Q: What is the target?

A: It is a DUF6883 domain-containing protein from Imperialibacter, possibly just one domain of it. The binder is a nanobody, aimed at a site that spans helices, strands and adjoining loops.

Q: Here is the target sequence: MKVIVEKEKITRYLLNTDHPDGSSKAYFFIKHGFQVNHWKAFENALLAHFEQFQSSNAQEITPFGLKYILTGYIETPNGESVLIKSVWFKEKEANFLKLVTAYPY

And here is the starting nanobody: QVQLQESGGGLVQPGGSLRLSCAASGSILLIGRRGWYRQAPGKQREQVATILVTGFTTYADSVKGRFTISRDNAKNTVYLQMNSLKPEDTAVYYCNARFYLTPIGIEDSWGQGTQVTVSS

Modelled complex:
Amino acid sequence: MKVIVEKEKITRYLLNTDHPDGSSKAYFFIKHGFQVNHWKAFENALLAHFEQFQSSNAQEITPFGLKYILTGYIETPNGESVLIKSVWFKEKEANFLKLVTAYPY
Amino acid sequence: QVQLQESGGGLVQPGGSLRLSCAASGSILLIGRRGWYRQAPGKQREQVATILVTGFTTYADSVKGRFTISRDNAKNTVYLQMNSLKPEDTAVYYCNARFYLTPIGIEDSWGQGTQVTVSS
């Protein structure tokens, strides 16, 4: 099963300090060294976080698919390991998971 | 829970090369950042190079362009290729691995060190 982090989830939401709902998350990740113009570094860090901590997920069944919530560390450009929660979603009949959000734990 | 074994140290002339290896065993799926550090007599241990689980690398200014950190995930081994060695590179070199405890916790593991001596 593929695990996907969409570029726009990063550039328009998680690293967008002007986002009406995500600005506090953006300030947090930017504070730890993630940069919108190097969004690929954040994508790679999120995918590594998923790989390392997927066995500790909590699952929630919804009418539209499965929600996965992970708690675990993300490695940052500043050389830190920071504890976060990340939320991933698999739509019914999809063969991939997409990142919904991530935030400090 | 993570054991590290260094190899590859030795005596070399100025301008020479050495390749250090650091094999990891134990709880390897939870290993994050790995690195090489060094300590010369009478000095504090200093960071030489690090590699993140993503492959992103950092280097001390004194070794940039001469040293390369790399890894082989199939062998759970990290390497330090040291080229254009200088007498000031003489030190004991230590490998380090950060590893995660589930659900929460961070610990570091260190190798025993390998001596690198660059003759002056």

How should I read the results?

A: Structures and outcomes all come from computation, with nothing measured in an assay. Residues are numbered sequentially along each chain, not by an antibody scheme. Each variant is compared with the working design, the best so far.

Q: What happens with Ile106 to Val in the binder's CDR3?

A: It ranks far worse. Ile106 rests against the target's Tyr73, and with valine the nanobody cannot be placed reliably. Valine is one carbon shorter, so reach may matter here.

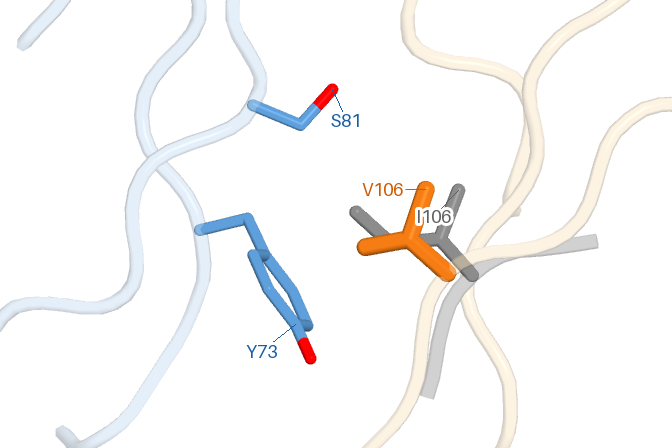
Ile106 to Val near the target's Tyr73 and Ser81, with the old side chain gray, the new one orange and target residues blue. In every panel, a dashed line is a polar contact in that particular model; the text follows the consensus of the predictions, so the two can differ.

Q: And Arg33 to Ser with Pro103 to Tyr?

A: The predicted effect is strongly negative. In CDR1, Arg33 hydrogen-bonds through its backbone to the target's Glu75 and through its side chain to the Gly79 backbone, while Pro103 only grazes the target's Tyr73. The variant's position is uncertain. Serine probably cannot span arginine's distance, but either substitution could be responsible.

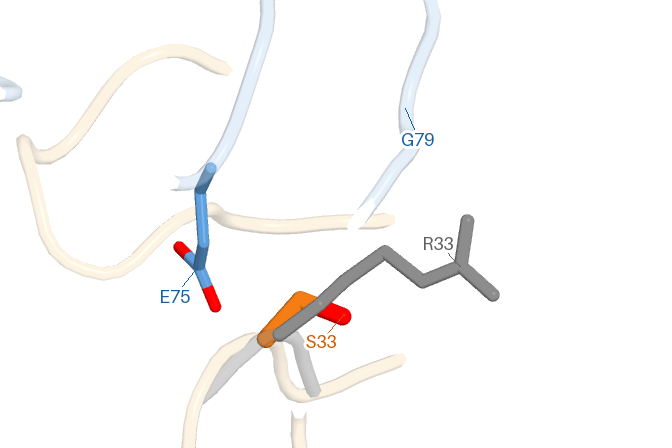
Arg33 to Ser, laid onto the earlier pose, with the target's Glu75 and Gly79.

Q: What about Leu30 to Lys with Gly32 to Thr?

A: This pair is predicted to impair binding severely, leaving no dependable binding mode. Both original CDR1 residues brush the target's Gln52, and Gly32 also lies by its Glu75. Such light contacts don't explain the size of the loss.

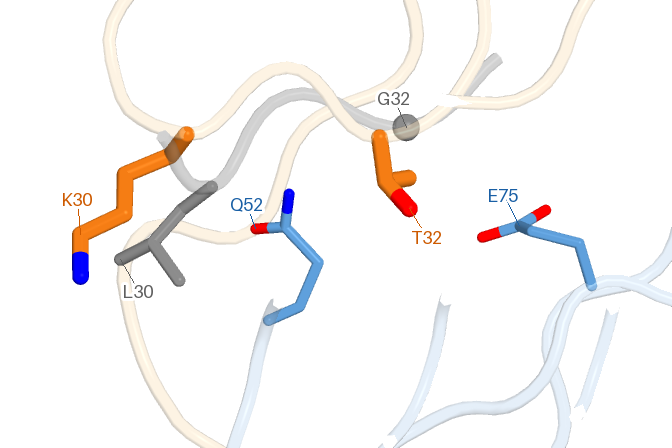
Gly32 to Thr and Leu30 to Lys, with the target's Gln52 and Glu75.

Q: How does Gly105 to Arg fare?

A: The modelled interaction gets much weaker. The Gly105 backbone hydrogen-bonds to the target's Tyr73, and with arginine the complex is poorly defined. Glycine's small size or flexibility may let CDR3 approach the ring.

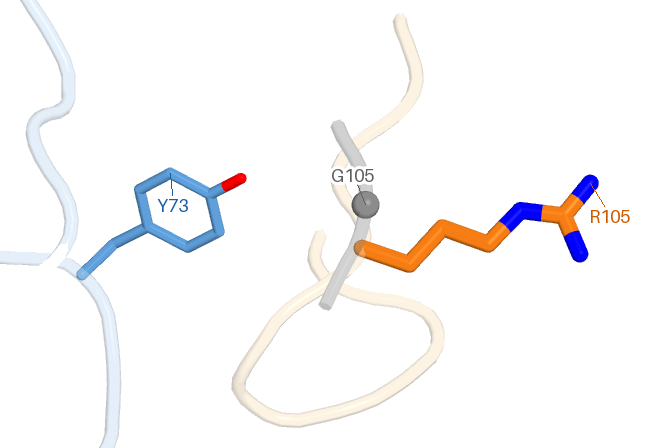
Gly105 to Arg beside the target's Tyr73.

Q: What about Gly32 to Asp with Pro103 to Tyr?

A: The variant ranks far worse. Two light contacts give way to an uncertain arrangement overall. Aspartate could be repelled by the target's nearby Glu75, and tyrosine could disturb CDR3, but their effects cannot be separated.

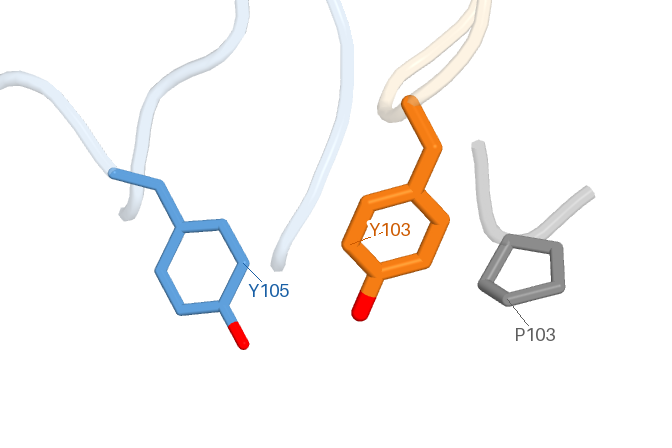
Pro103 to Tyr, laid onto the earlier pose, with the target's Tyr105.

Q: And Pro103 to Leu alone?

A: The predicted effect is negative. Where proline skims the target's Tyr73, leucine leans on its Tyr105. The binder's Arg33 gains a salt bridge with the target's Glu75, and Leu52 meets the target's Ala48. However, the backbones of Ile31, Arg33 and Val53 lose their hydrogen bonds to the target's Gln52 and Glu75. Proline may help hold the fit that allows those bonds.

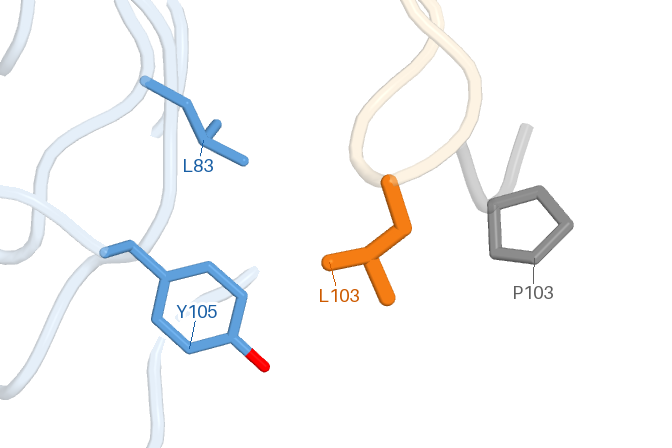
Pro103 to Leu, with the old binder laid onto the new pose, near the target's Leu83 and Tyr105.

Q: What do Leu30 to Ile and Thr54 to Ala do?

A: They are predicted to improve binding, and both enter the working design. Ile30 settles against the target's Gln52 and Phe53, where leucine has only a faint contact. In CDR2, Ala54 keeps threonine's contact with the target's Asn44, and Val53 now reaches the target's Gln52. A snugger fit along this helical surface is plausible, though neither substitution can take sole credit.

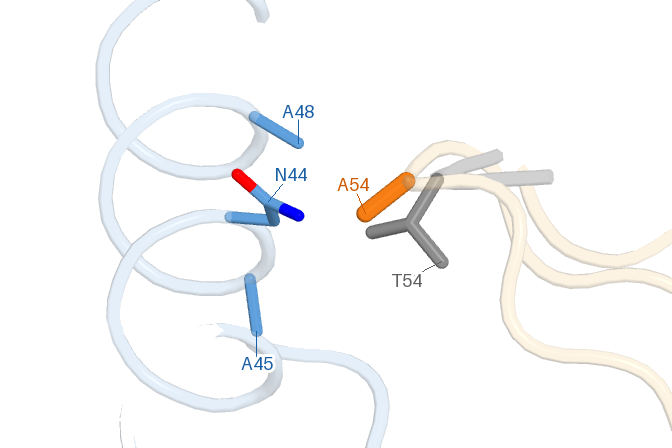
Thr54 to Ala, with the target's Asn44, Ala45 and Ala48.

Q: What about Arg98 to Ser with Ile104 to Val?

A: The modelled interaction weakens sharply, and no clear docking emerges. In the working design, Arg98 hydrogen-bonds to the target's Ser81 and Ile104 covers its Leu83. Both replacements are shorter, so either may fall short of its partner.

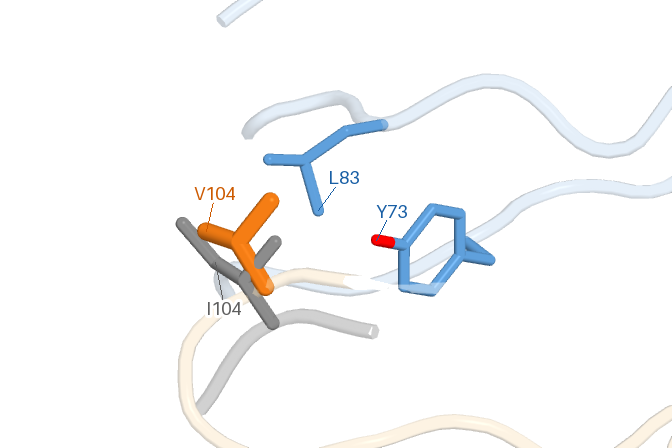
Ile104 to Val, with the target's Tyr73 and Leu83.

Q: And Thr58 to Val with Arg98 to Lys?

A: That ranks far worse, with the nanobody's placement in doubt. Thr58 has no consistent target contact, so suspicion falls on Arg98 and its bond to the target's Ser81. Lysine keeps the charge but lacks arginine's broad hydrogen-bonding tip. An indirect effect from Val58 remains possible.

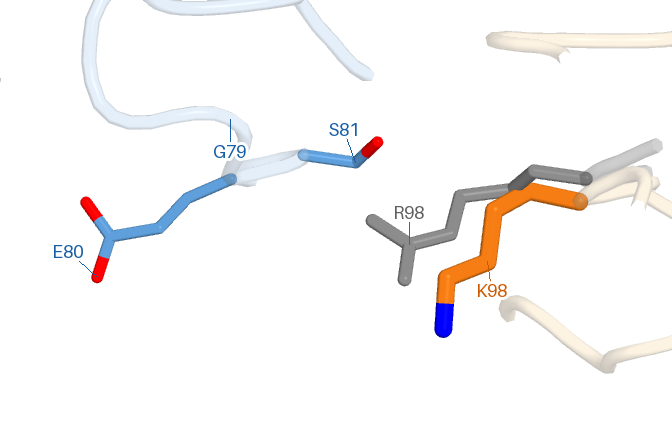
Arg98 to Lys, with the target's Gly79, Glu80 and Ser81.

Q: How about Val53 to Arg with Gly105 to Tyr?

A: The predicted effect is heavily negative, and the complex is unresolved. Val53 nestles among the target's Ala48, Gln52 and Glu75, with a backbone hydrogen bond to Glu75, while Gly105 bonds to the target's Tyr73. Large side chains could crowd either spot.

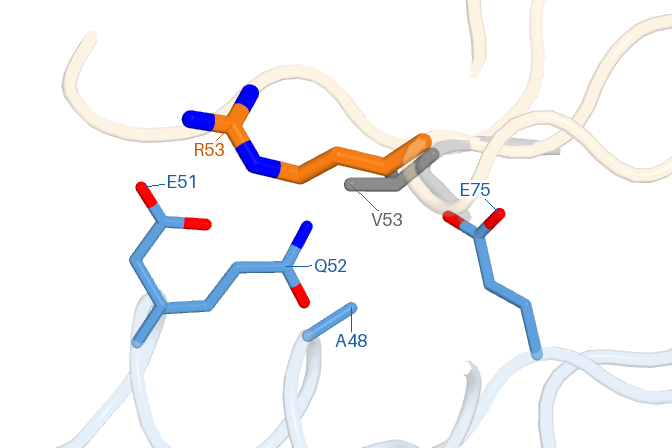
Val53 to Arg, with the target's Ala48, Glu51, Gln52 and Glu75.

Q: What about Gly32 to Asp with Thr58 to Ser?

A: Binding is predicted to be greatly impaired, and no trustworthy structure results. Gly32 sits lightly by the target's Gln52 and Glu75, while Thr58 makes no lasting contact. Threonine and aspartate at position 32 both accompany large losses, suggesting little room for a side chain, though neither appears alone.

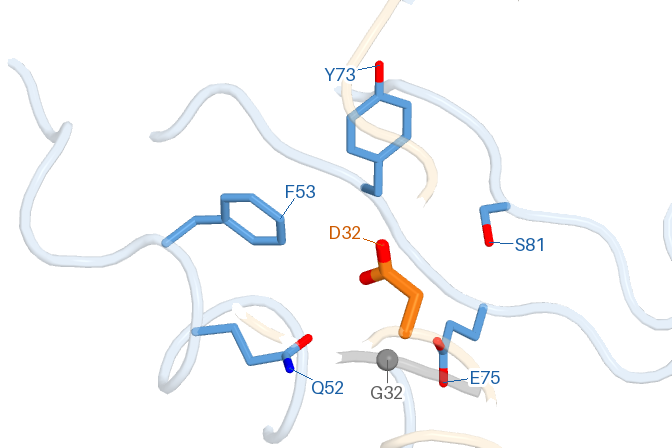
Gly32 to Asp, laid onto the earlier pose, with the target's Gln52, Phe53, Tyr73, Glu75 and Ser81.

Q: And Val53 to Leu?

A: It ranks far worse. Leucine keeps the contacts with the target's Ala48 and Gln52 and the backbone bond to Glu75, but no longer fits against Glu75. The binder's Ile31 also loses its backbone bond to the target's Gln52. The space seems suited to compact valine.

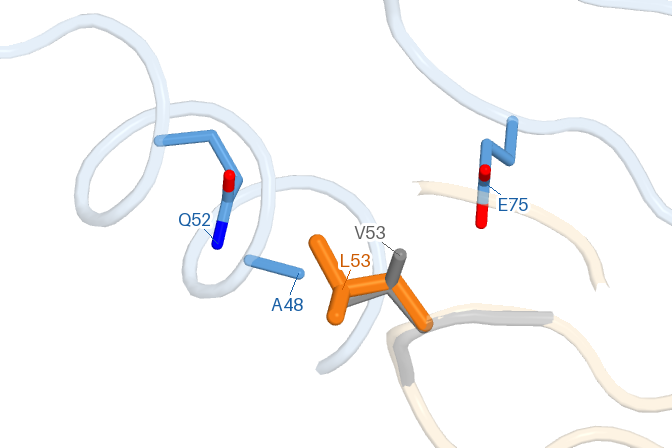
Val53 to Leu, with the target's Ala48, Gln52 and Glu75.

Q: What does Leu52 to Ser do in CDR2?

A: The modelled interaction is essentially unchanged, so the working design keeps leucine. Either residue touches the target's Glu75. The binder's Phe56 gains contacts with the target's Phe34, Ala45 and Glu75, while Val53 loses side-chain contact with the target's Gln52 and Glu75. These shifts appear to cancel.

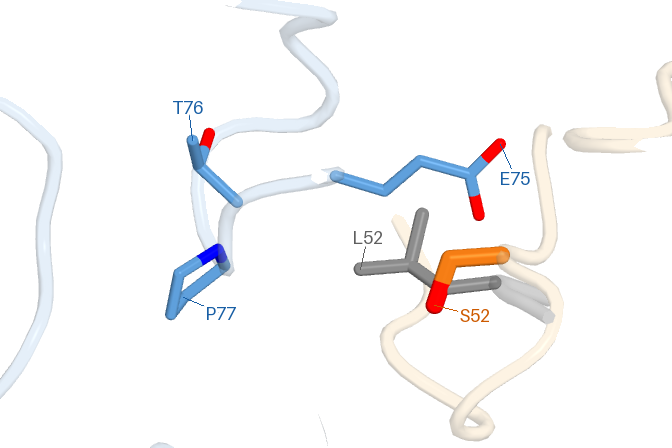
Leu52 to Ser, with the target's Glu75, Thr76 and Pro77.

Q: What about Ala54 to Ser with Ile104 to Pro?

A: The variant ranks better and becomes the working design. Ser54 stays against the target's Asn44. Pro104 keeps isoleucine's contact with the target's Leu83 and adds one with Tyr73. Proline often sits well against aromatic rings and may stiffen CDR3, but serine could also contribute.

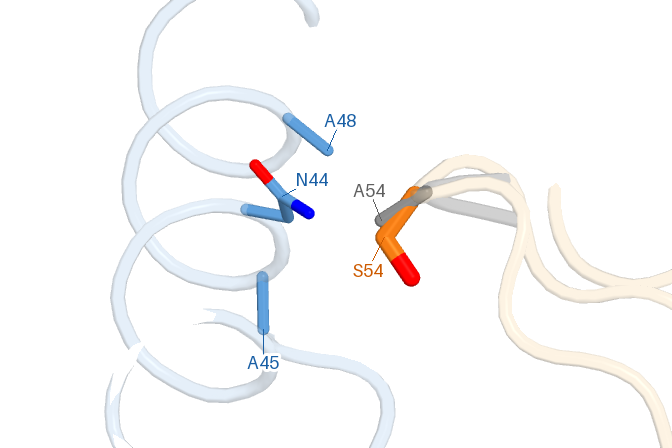
Ala54 to Ser, with the target's Asn44, Ala45 and Ala48.

Q: How does Gly105 to Arg fare beside Pro104?

A: The modelled interaction gets weaker. Glycine's backbone bond to the target's Tyr73 gives way to a glancing contact from arginine. Pro104 takes over a backbone bond to that tyrosine but loses its nonpolar contacts with the target's Tyr73 and Leu83. Again, a side chain at 105 seems to unsettle the loop.

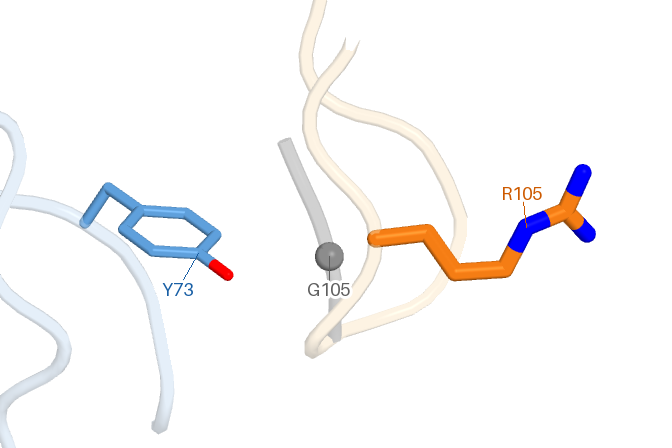
Gly105 to Arg next to the target's Tyr73.

Q: And Ile31 to Tyr with Arg98 to Asn?

A: The pair ranks far worse and yields no credible placement. Ile31 bonds through its backbone to the target's Gln52, and Arg98 to the target's Gly79 backbone and Ser81. Asparagine is probably too short for both bonds, though tyrosine's bulk could also hurt.

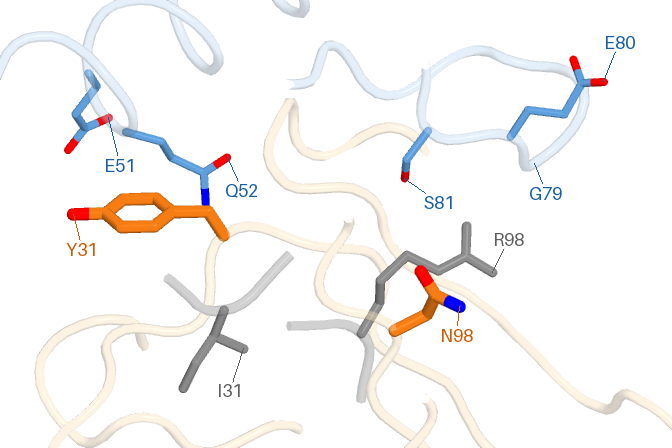
Arg98 to Asn and Ile31 to Tyr, laid onto the earlier pose, with the target's Glu51, Gln52, Gly79, Glu80 and Ser81.

Q: What about Arg98 to Gln alone?

A: It is predicted to impair binding badly. Glutamine makes neither of arginine's hydrogen bonds and only skims the target's Ser81. The binder's Ser54 gains a backbone bond to the target's Glu75, but Arg33 and Tyr100 lose their bonds to it, and Phe56 leaves the target's Pro77. With the serine, lysine and asparagine variants, this suggests a need for arginine's length and tip together.

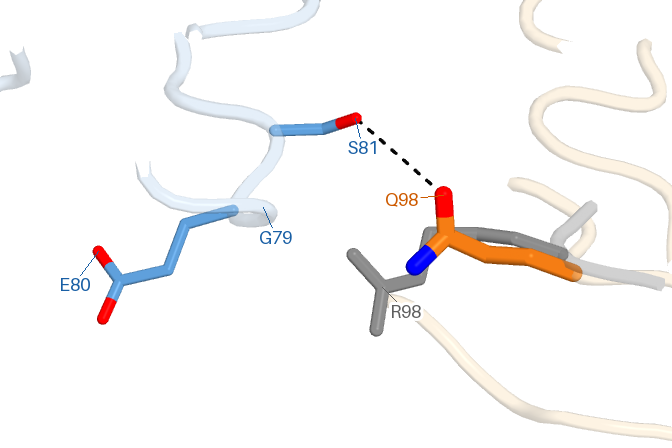
Arg98 to Gln, with the target's Gly79, Glu80 and Ser81.

Q: And Leu52 to Ser with Ser54 and Pro104 in place?

A: The predicted effect is positive, and the working design takes it. Ser52 still touches the target's Glu75, and Phe56 gains the target's Phe34, Ala41 and Glu75, perhaps using room that leucine vacates. Ile30 loses the target's Phe53, and both Val53's contact and Ile31's backbone bond with the target's Gln52 disappear. The same substitution is neutral before Ser54 and Pro104 arrive, so context matters, though the contacts don't show why.

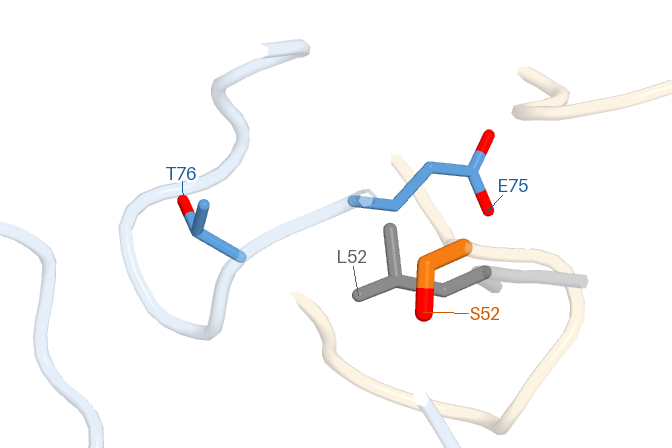
Leu52 to Ser, with the target's Glu75 and Thr76.

Q: Which design ranks best overall?

A: The one carrying Leu30 to Ile, Leu52 to Ser, Thr54 to Ser and Ile104 to Pro. It ranks far better than the start, and its interface is predicted with confidence.

Its sequence is: QVQLQESGGGLVQPGGSLRLSCAASGSILIIGRRGWYRQAPGKQREQVATISVSGFTTYADSVKGRFTISRDNAKNTVYLQMNSLKPEDTAVYYCNARFYLTPPGIEDSWGQGTQVTVSS

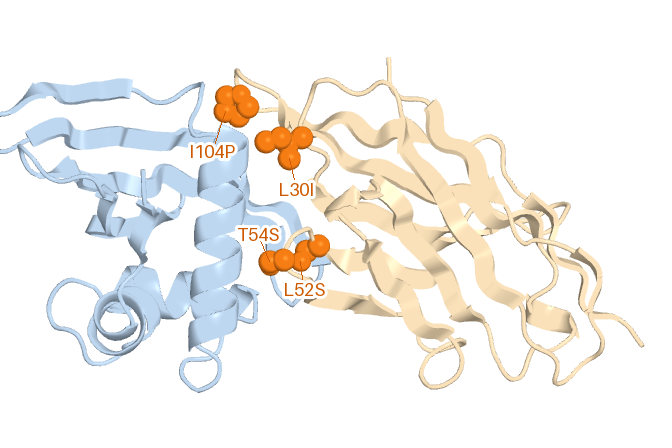
The whole final complex, with the target pale blue, the binder pale orange and side chains that differ from the start as orange spheres.

Q: What does this target want from a binder?

A: The predictions favor hydrogen bonds to its Glu75, Gly79 and Ser81, supplied by the binder's Arg33, Arg98, Tyr100 and Val53 backbone. Around these they favor close nonpolar contact: Ile106 and Tyr100 against the target's Tyr73, Pro104 against its Leu83, Ile30 by its Glu51 and Gln52, and Phe56 across the patch that includes its Phe34, Ala45 and Pro77. Small residues suit binder positions 52 and 54, although the evidence for 30, 54 and 104 comes from paired substitutions.

They disfavor replacing Arg98 or Pro103, enlarging Val53, shortening Ile106 and adding a side chain at Gly105 or, less certainly, Gly32. Even conservative swaps can carry a large predicted cost here, so shape appears to matter as much as chemical class.